Antibody side chains at the surface of a DUF5678 protein

An arginine on a loop of the target stood out in the binding site, with an antibody tyrosine lying against it and acidic side chains gathered around it. The target was a DUF5678 domain-containing protein from the TACK group, and the binder was an antibody Fv. All structures and outcomes here were computed rather than measured, and real binding may differ.

Target sequence: MAVTQDFNWITQRYPELQRKYPSRYIAVKNGKVVASGRDFGKVYDAAVRRVKKDFVTGYILSGEPFVLDTRLQHLHYTV

Starting binder: VH: QVQLQESGAGLVKPSETLSLTCGVAGGSISNHYWSWIRQPPGKGLEWIGEINNKGNTSYNPSLKSRVTISVDTSKSQFSLKLSSVTAADTAVYYCARAGGNKDLDDYFVYWGQGTLVTVSS VL: DIQMTQSPSILSASVGDRVTITCRASQSVLEFLAWYQQKPGKAPTLVIYDASKLQSGVPSRFSGTESGTEFTLTISSLQPDDFATYYCQQANEAPWTFGQGTKLEIK

In silico complex, binder last:
Amino acid sequence: MAVTQDFNWITQRYPELQRKYPSRYIAVKNGKVVASGRDFGKVYDAAVRRVKKDFVTGYILSGEPFVLDTRLQHLHYTV
Amino acid sequence: QVQLQESGAGLVKPSETLSLTCGVAGGSISNHYWSWIRQPPGKGLEWIGEINNKGNTSYNPSLKSRVTISVDTSKSQFSLKLSSVTAADTAVYYCARAGGNKDLDDYFVYWGQGTLVTVSS
Amino acid sequence: DIQMTQSPSILSASVGDRVTITCRASQSVLEFLAWYQQKPGKAPTLVIYDASKLQSGVPSRFSGTESGTEFTLTISSLQPDDFATYYCQQANEAPWTFGQGTKLEIK
């Protein structure tokens, strides 16, 4: 339930996220970015330290998406 | 060890385009993030923008309409063009690379020596 | 944009002093903050990353701490080589923004 809200939060705010985190991984919990960076492992480890579990990770493409569903292919749930 | 060097004209007239090139030696241009950062004389640092080796860019919103950053992997170079310059664009311009590993890839670890560009009539 | 505010702007100190420079972010940047040292005519060099981690080759007299949105750089016993301008920089949200700098001068 909270995971679905965070997926929706990311998709609804994708243009804003592209400005703030271009070509970066982010971790999101409860509508808040709790970690970001260029390296997935670092972002994942930081998210675990700060919020433990039940967060979404994703990669934010720079610029406009080339293919309609490309933005969503980079979203993953972590328990 | 990677080494970066800025080159280009040190004097640019108002309304013209500032053009700089950063040469990369001692390391691969691939799989890294490359940035331009500037510092007006006696003032602080301002991030201009970045590019990766696939040509993906992001720019400081304050400059976005005037900035183009490009990469030439065959020459191991990346470039800055800043259009419609004014005296406010007078600064030392640095090229920089992110650290390239898990811990340091979010920070500017390798810097060129910097080149002063003066915008004057 | 996240504004980074450093204090003091200028700090006068003697060799052997313990000095502290602060940097405050206008909103959370988590631990994603760096400190750079810059000497006149030279490019900045990375001193601290991730708020508190020491870059390779930097003397252990340098340390960084964080509390909420406030970050500190501490030099425990100032050496002649440490007189420089120091900048903080946040790496949490683009655009990547720097503090205005703190010039550390010999008293």

Binder residues are labelled heavy or light and numbered sequentially along each chain; unlabelled residues belong to the target. The heavy chain met that arginine, Arg38, along with Pro22, Ser23, Arg24 and a helix bearing Lys42 and Asp45. The light chain reached from Lys20 across the strand containing Ser36 to Lys42, Arg49 and Arg50. Each candidate was made from, and compared with, the best design so far, called the baseline.

Should heavy Asp103 to Gly be adopted, the model predicted, the target would be held more weakly. This CDR-H3 aspartate had hydrogen-bonded to Lys42 through its backbone. Glycine only grazed the lysine, the binder shifted, and heavy Lys102 lost its salt bridge to Asp45, suggesting a loosened loop.

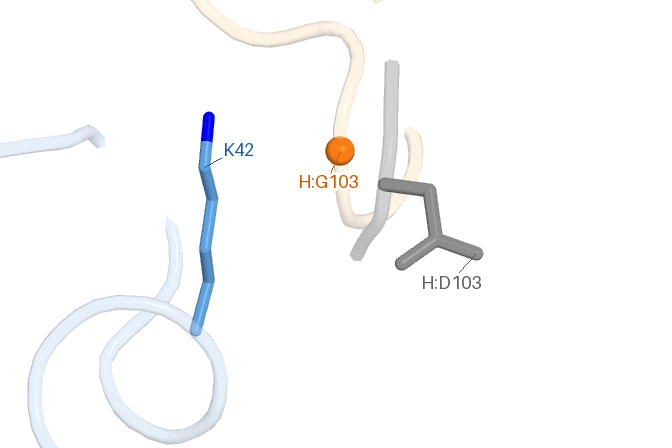
Heavy Asp103 to Gly beside Lys42, with the old side chain gray, the new one orange and target residues blue. Dashes in these pictures mark polar contacts in a single prediction; some don't hold up in repeat predictions, and the text doesn't count them.

The predicted effect of heavy Asp106 to Gly on binding was strongly negative. The aspartate, also in CDR-H3, had rested on Gly37, hydrogen-bonded to the Arg38 backbone and paired with Lys42. With glycine the binder could not be placed reliably, so the carboxylate probably served as an anchor.

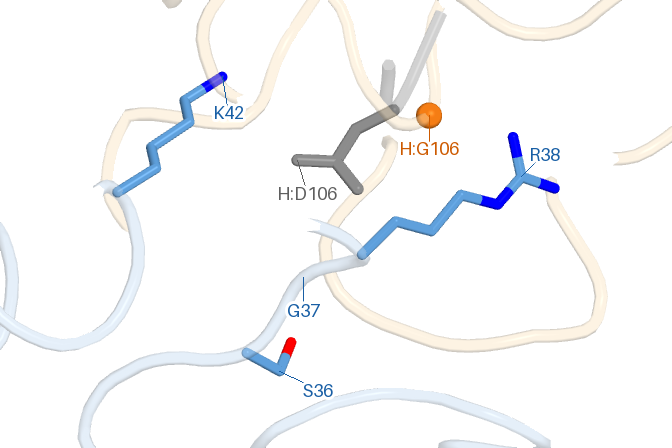
Heavy Asp106 to Gly, laid onto the earlier pose, near Gly37, Arg38 and Lys42.

Heavy Lys102 to Leu sent computed binding far below the baseline. Lysine had stretched along Asp39, Gly41 and Lys42 to form its salt bridge with Asp45. Leucine, branched and uncharged, could offer no such pairing, and no dependable complex emerged.

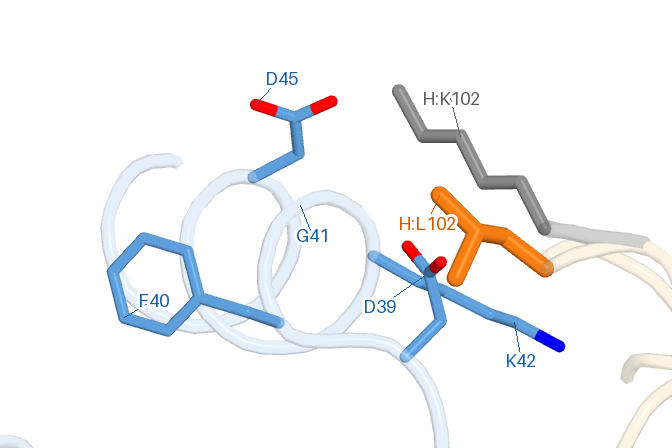
Heavy Lys102 to Leu, laid onto the earlier pose, near Asp39, Gly41, Lys42 and Asp45.

The candidate carrying heavy Ser58 to Asn had much higher predicted affinity. In CDR-H2, asparagine kept serine's contact with Pro22 and added a hydrogen bond to Ser23, presumably because its amide reached farther. Hydrogen bonds also appeared from heavy Tyr33 to Ser23 and from light Asn92 to Ser36. This candidate became the baseline.

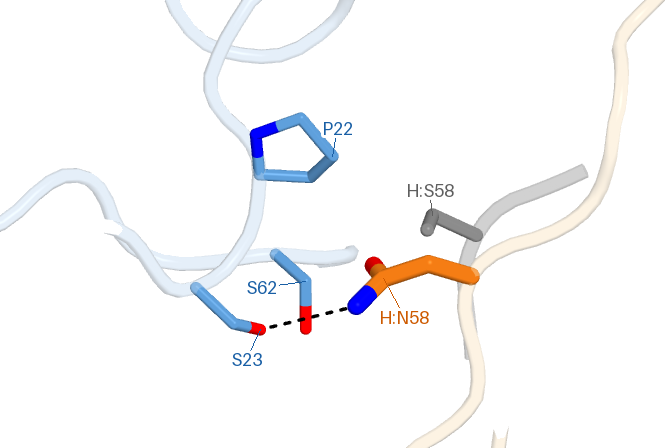
Heavy Ser58 to Asn with Pro22, Ser23 and Ser62.

Per the model, heavy Tyr33 to Arg probably lowered affinity sharply. The CDR-H1 tyrosine had lain against Ser23 and Arg38 and hydrogen-bonded to the serine. Arginine still touched Arg38 but brought like charges together, and heavy Glu50 lost its salt bridges to Arg24 and Arg38. New salt bridges from CDR-H3 apparently could not compensate.

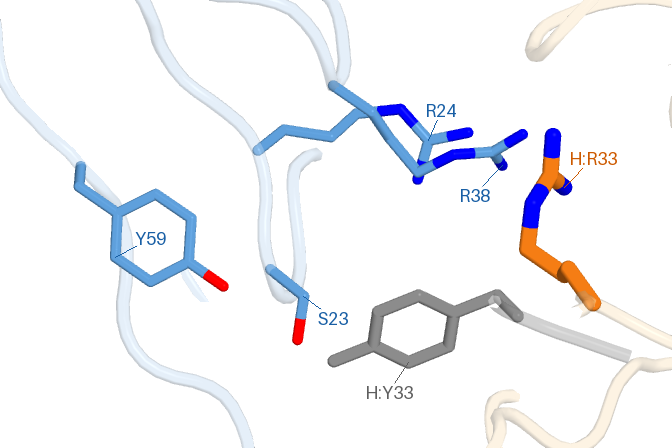
Heavy Tyr33 to Arg among Ser23, Arg24 and Arg38.

Were light Asn92 to Thr adopted, the expected hold on the target would be far weaker. This CDR-L3 asparagine had hydrogen-bonded to Ser36 through backbone and side chain alike. Threonine left the binding arrangement uncertain; its branch close to the backbone may have suited the loop poorly.

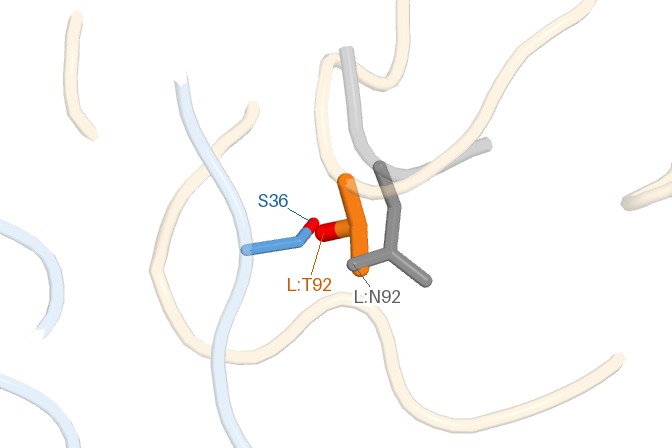
Light Asn92 to Thr beside Ser36.

Heavy Asp105 to Gly had a large negative effect on modelled binding. Aspartate had leaned on Arg38, which glycine scarcely reached. Although heavy Asp106 gained salt bridges, heavy Lys102 parted from Gly41, Lys42 and Asp45, again suggesting that glycine unsettled CDR-H3.

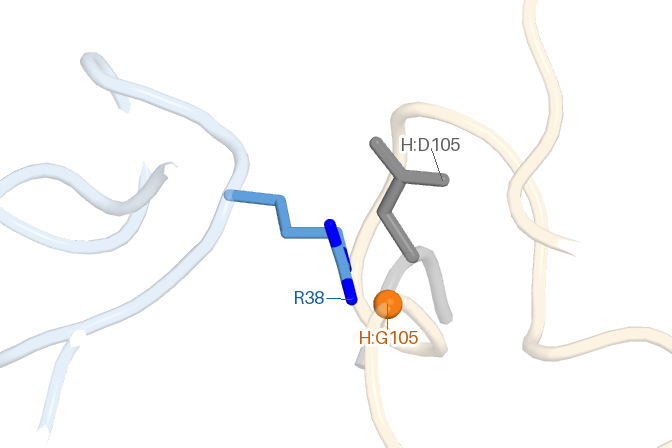
Heavy Asp105 to Gly beside Arg38.

With light Ala94 to Val, predicted binding fell steeply. The CDR-L3 alanine had fitted against Lys20 and Pro22, its backbone hydrogen-bonded to that of Lys20. Valine kept the bond and the proline contact but lost the packing on Lys20, while light Asn92 lost its side-chain bond to Ser36. The space seemed too tight for a branched residue.

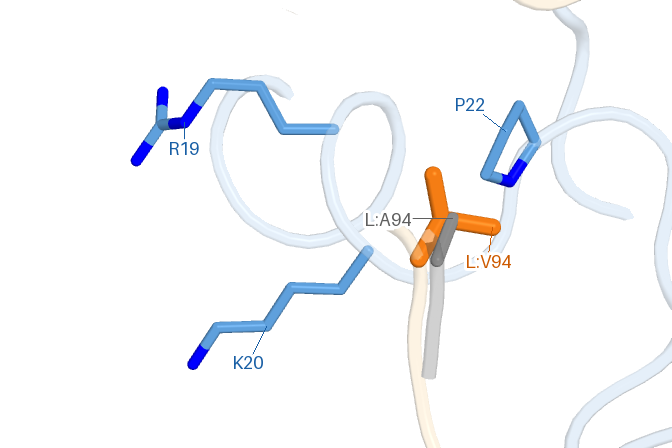
Light Ala94 to Val with Arg19, Lys20 and Pro22.

The candidate with light Ala94 to Thr showed much lower computed affinity. Threonine added hydrogen bonds to the backbones of Arg19 and Lys20 but, like valine, no longer nestled against Lys20, and the CDR-H3 contacts rearranged. Small size appeared to matter more here than extra polar bonds.

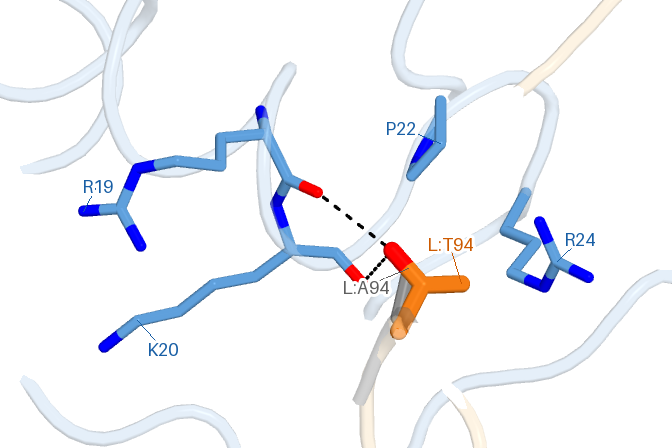
Light Ala94 to Thr with Arg19, Lys20, Pro22 and Arg24.

According to the model, light Asp50 to Thr probably cost a great deal of affinity. The CDR-L2 aspartate had formed a salt bridge with Lys42, whereas neutral threonine found no lasting contact. Heavy Asp105 paired with the lysine instead, but other CDR-H3 contacts with Gly37, Gly41 and Lys42 disappeared. The position of the acid therefore seemed important.

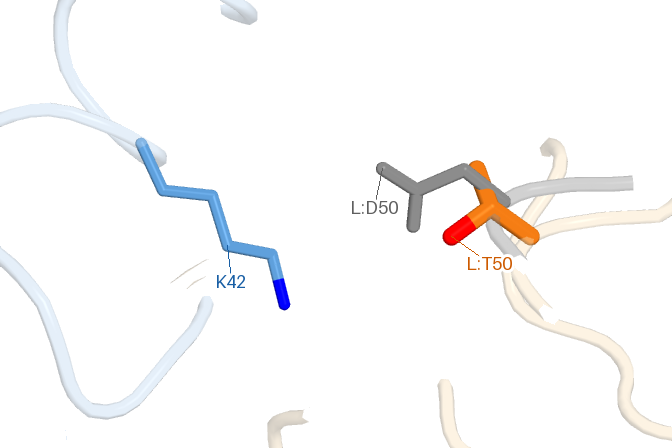
Light Asp50 to Thr beside Lys42.

Should heavy Asp105 to Glu be adopted, the target was expected to be held more weakly. Glutamate preserved the contact with Arg38, but its longer side chain carried negative charge close to Asp39, and heavy Lys102 came away from Gly41 and Lys42. As with glycine, disturbance of that neighbour may have been the cost.

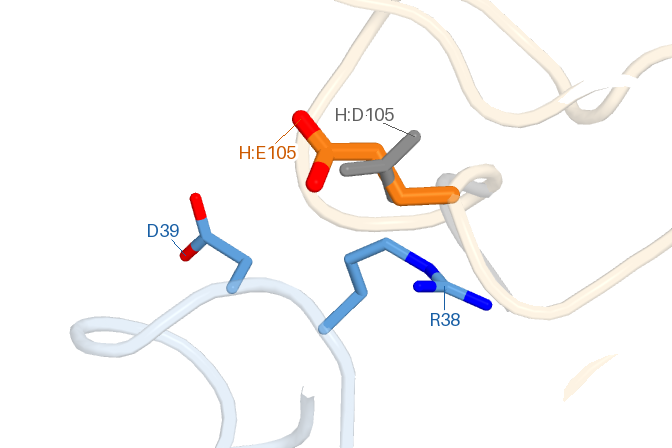
Heavy Asp105 to Glu with Arg38 and Asp39.

The computed effect of light Phe32 to Tyr on binding was positive. In CDR-L1, phenylalanine had rested against Lys42; tyrosine, with its added hydroxyl, instead hydrogen-bonded to the Ser36 backbone. Heavy Asp106 gained a salt bridge to Arg24, while light Asn92 and light Glu93 lost their hydrogen bonds to Ser36 and Tyr21, respectively. The replacement joined heavy Asn58 in the baseline.

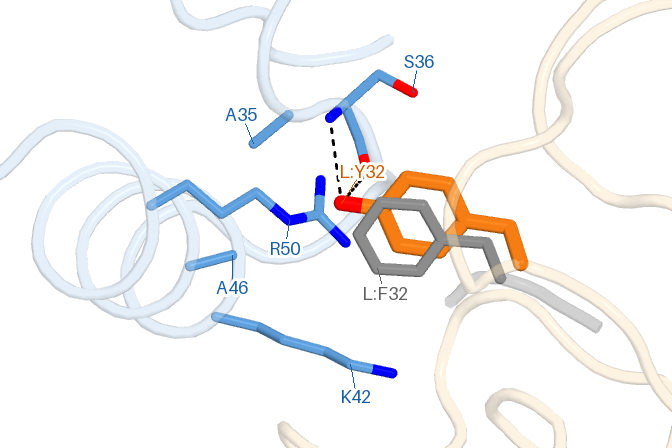
Light Phe32 to Tyr near Ser36, Lys42 and Ala46.

Light Tyr32 to Gly left predicted binding about level with the baseline. Glycine made no persistent contact, but the backbone of light Asn92 bonded to Ser36 again, and light Glu93 to Tyr21. These recovered bonds may have offset the loss of the tyrosine's own. The baseline kept tyrosine.

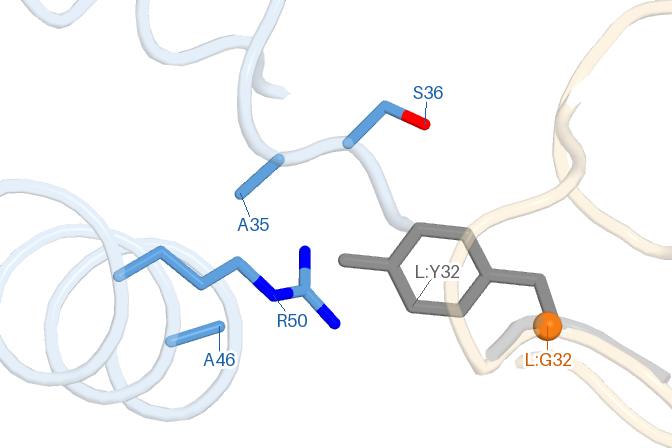
Light Tyr32 to Gly near Ala35, Ser36 and Ala46.

The candidate bearing light Leu30 to Asp had lower modelled affinity. The CDR-L1 leucine had lain against Arg50, and aspartate kept that contact while adding a salt bridge, so the contacts did not explain the decline. Possibly the ion pair failed to repay the cost of drawing a carboxylate out of water.

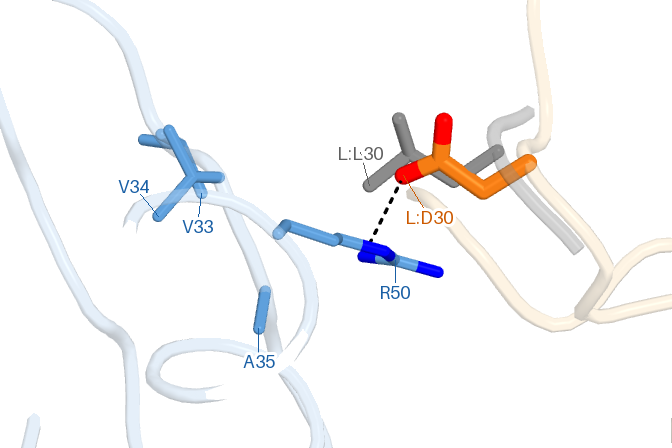
Light Leu30 to Asp with Val34, Ala35 and Arg50.

Per the model, light Trp96 to Tyr probably made little difference to affinity. Either ring lay against Arg24 from CDR-L3, and tyrosine also hydrogen-bonded to it. Contacts with Ser36 and Lys42 returned elsewhere, but heavy Glu50 lost its salt bridge to Arg24, perhaps cancelling the gains. Tryptophan stayed.

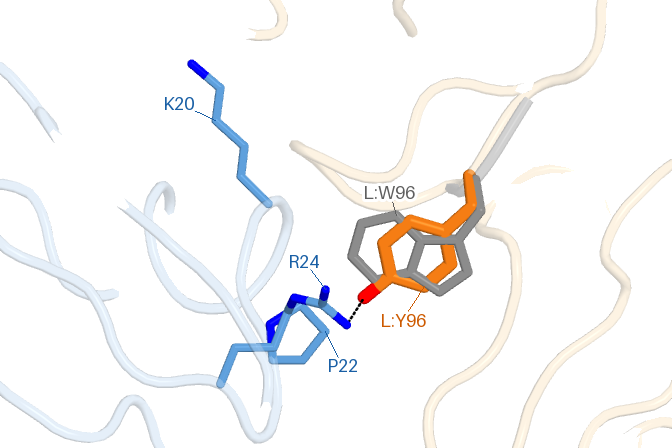
Light Trp96 to Tyr with Lys20, Pro22 and Arg24.

Were light Tyr32 to Thr adopted, the target was predicted to be held about as tightly, and the baseline stood. Threonine had no stable partner, and the light Asn92 backbone again took up Ser36. Since glycine and threonine both roughly matched tyrosine, the earlier gain may have owed more to removing phenylalanine than to adding a hydrogen bond.

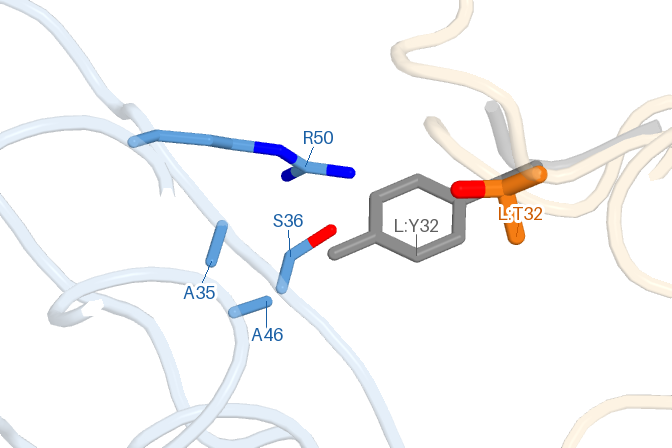
Light Tyr32 to Thr near Ser36, Ala46 and Arg50.

The expected effect of heavy Lys102 to Glu on binding was negative. Reversing the charge removed the salt bridge to Asp45 and the packing along Gly41 and Lys42, leaving a carboxylate against Asp39. Together with the leucine result, this suggested that the acidic patch favored a long, positive side chain.

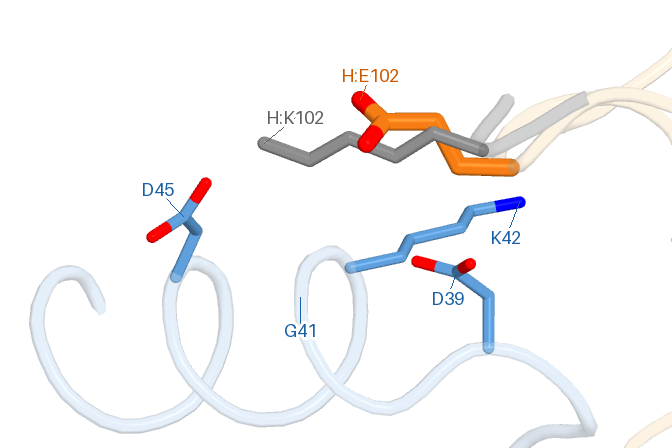
Heavy Lys102 to Glu with Asp39, Gly41, Lys42 and Asp45.

Heavy Glu50 to Gly brought predicted binding down from the baseline. The CDR-H2 glutamate had formed salt bridges with Arg24 and Arg38, and glycine engaged neither. Heavy Tyr33 and heavy Asn58 also lost their hydrogen bonds to Ser23, so the glutamate probably helped position its neighbours as well as balancing charge.

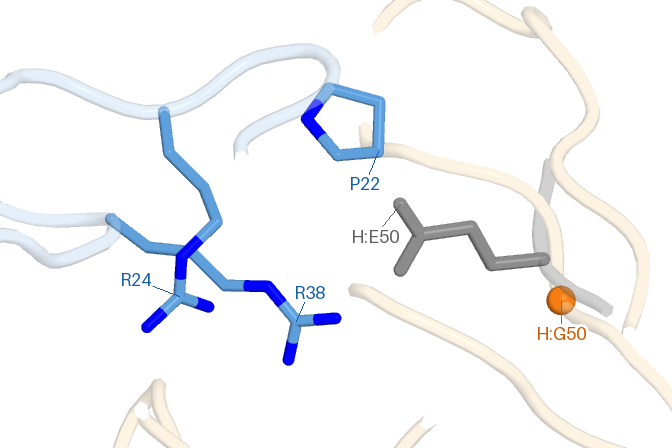
Heavy Glu50 to Gly with Pro22, Arg24 and Arg38.

The best design overall combined heavy Ser58 to Asn with light Phe32 to Tyr. It was predicted to bind far better than the starting antibody, and its interface was modelled with confidence.

Final binder: VH: QVQLQESGAGLVKPSETLSLTCGVAGGSISNHYWSWIRQPPGKGLEWIGEINNKGNTNYNPSLKSRVTISVDTSKSQFSLKLSSVTAADTAVYYCARAGGNKDLDDYFVYWGQGTLVTVSS VL: DIQMTQSPSILSASVGDRVTITCRASQSVLEYLAWYQQKPGKAPTLVIYDASKLQSGVPSRFSGTESGTEFTLTISSLQPDDFATYYCQQANEAPWTFGQGTKLEIK

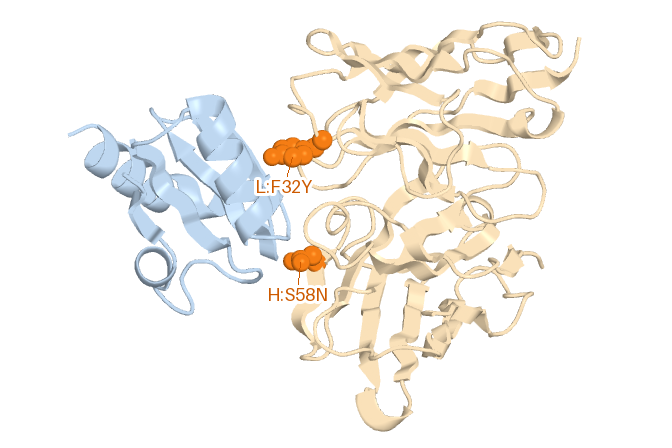
The final complex, with the target pale blue, the binder pale orange, and heavy Asn58 and light Tyr32 as orange spheres.

The predictions favored a binder that answered this largely basic surface with well-placed acids: heavy Glu50 and heavy Asp106 at Arg24 and Arg38, and light Asp50 at Lys42. The acidic patch around Asp45 called for the opposite charge, supplied by heavy Lys102 and apparently supported by heavy Asp103 and heavy Asp105. Around Ser23, the preference was for hydrogen-bonding side chains with enough reach, heavy Tyr33 and heavy Asn58. The light chain did best with a small alanine at 94, asparagine at 92 and leucine at 30. Light 96 accepted tryptophan or tyrosine, and light 32 did about equally well with tyrosine, threonine or glycine in place of phenylalanine.

The predictions disfavored glycine in place of the CDR-H3 aspartates, a longer acid at heavy 105, positive charge at heavy 33 beside Arg38, and side chains branched near the backbone at light 92 and light 94. An added hydrogen bond or salt bridge was not enough by itself, as threonine at light 94 and aspartate at light 30 showed.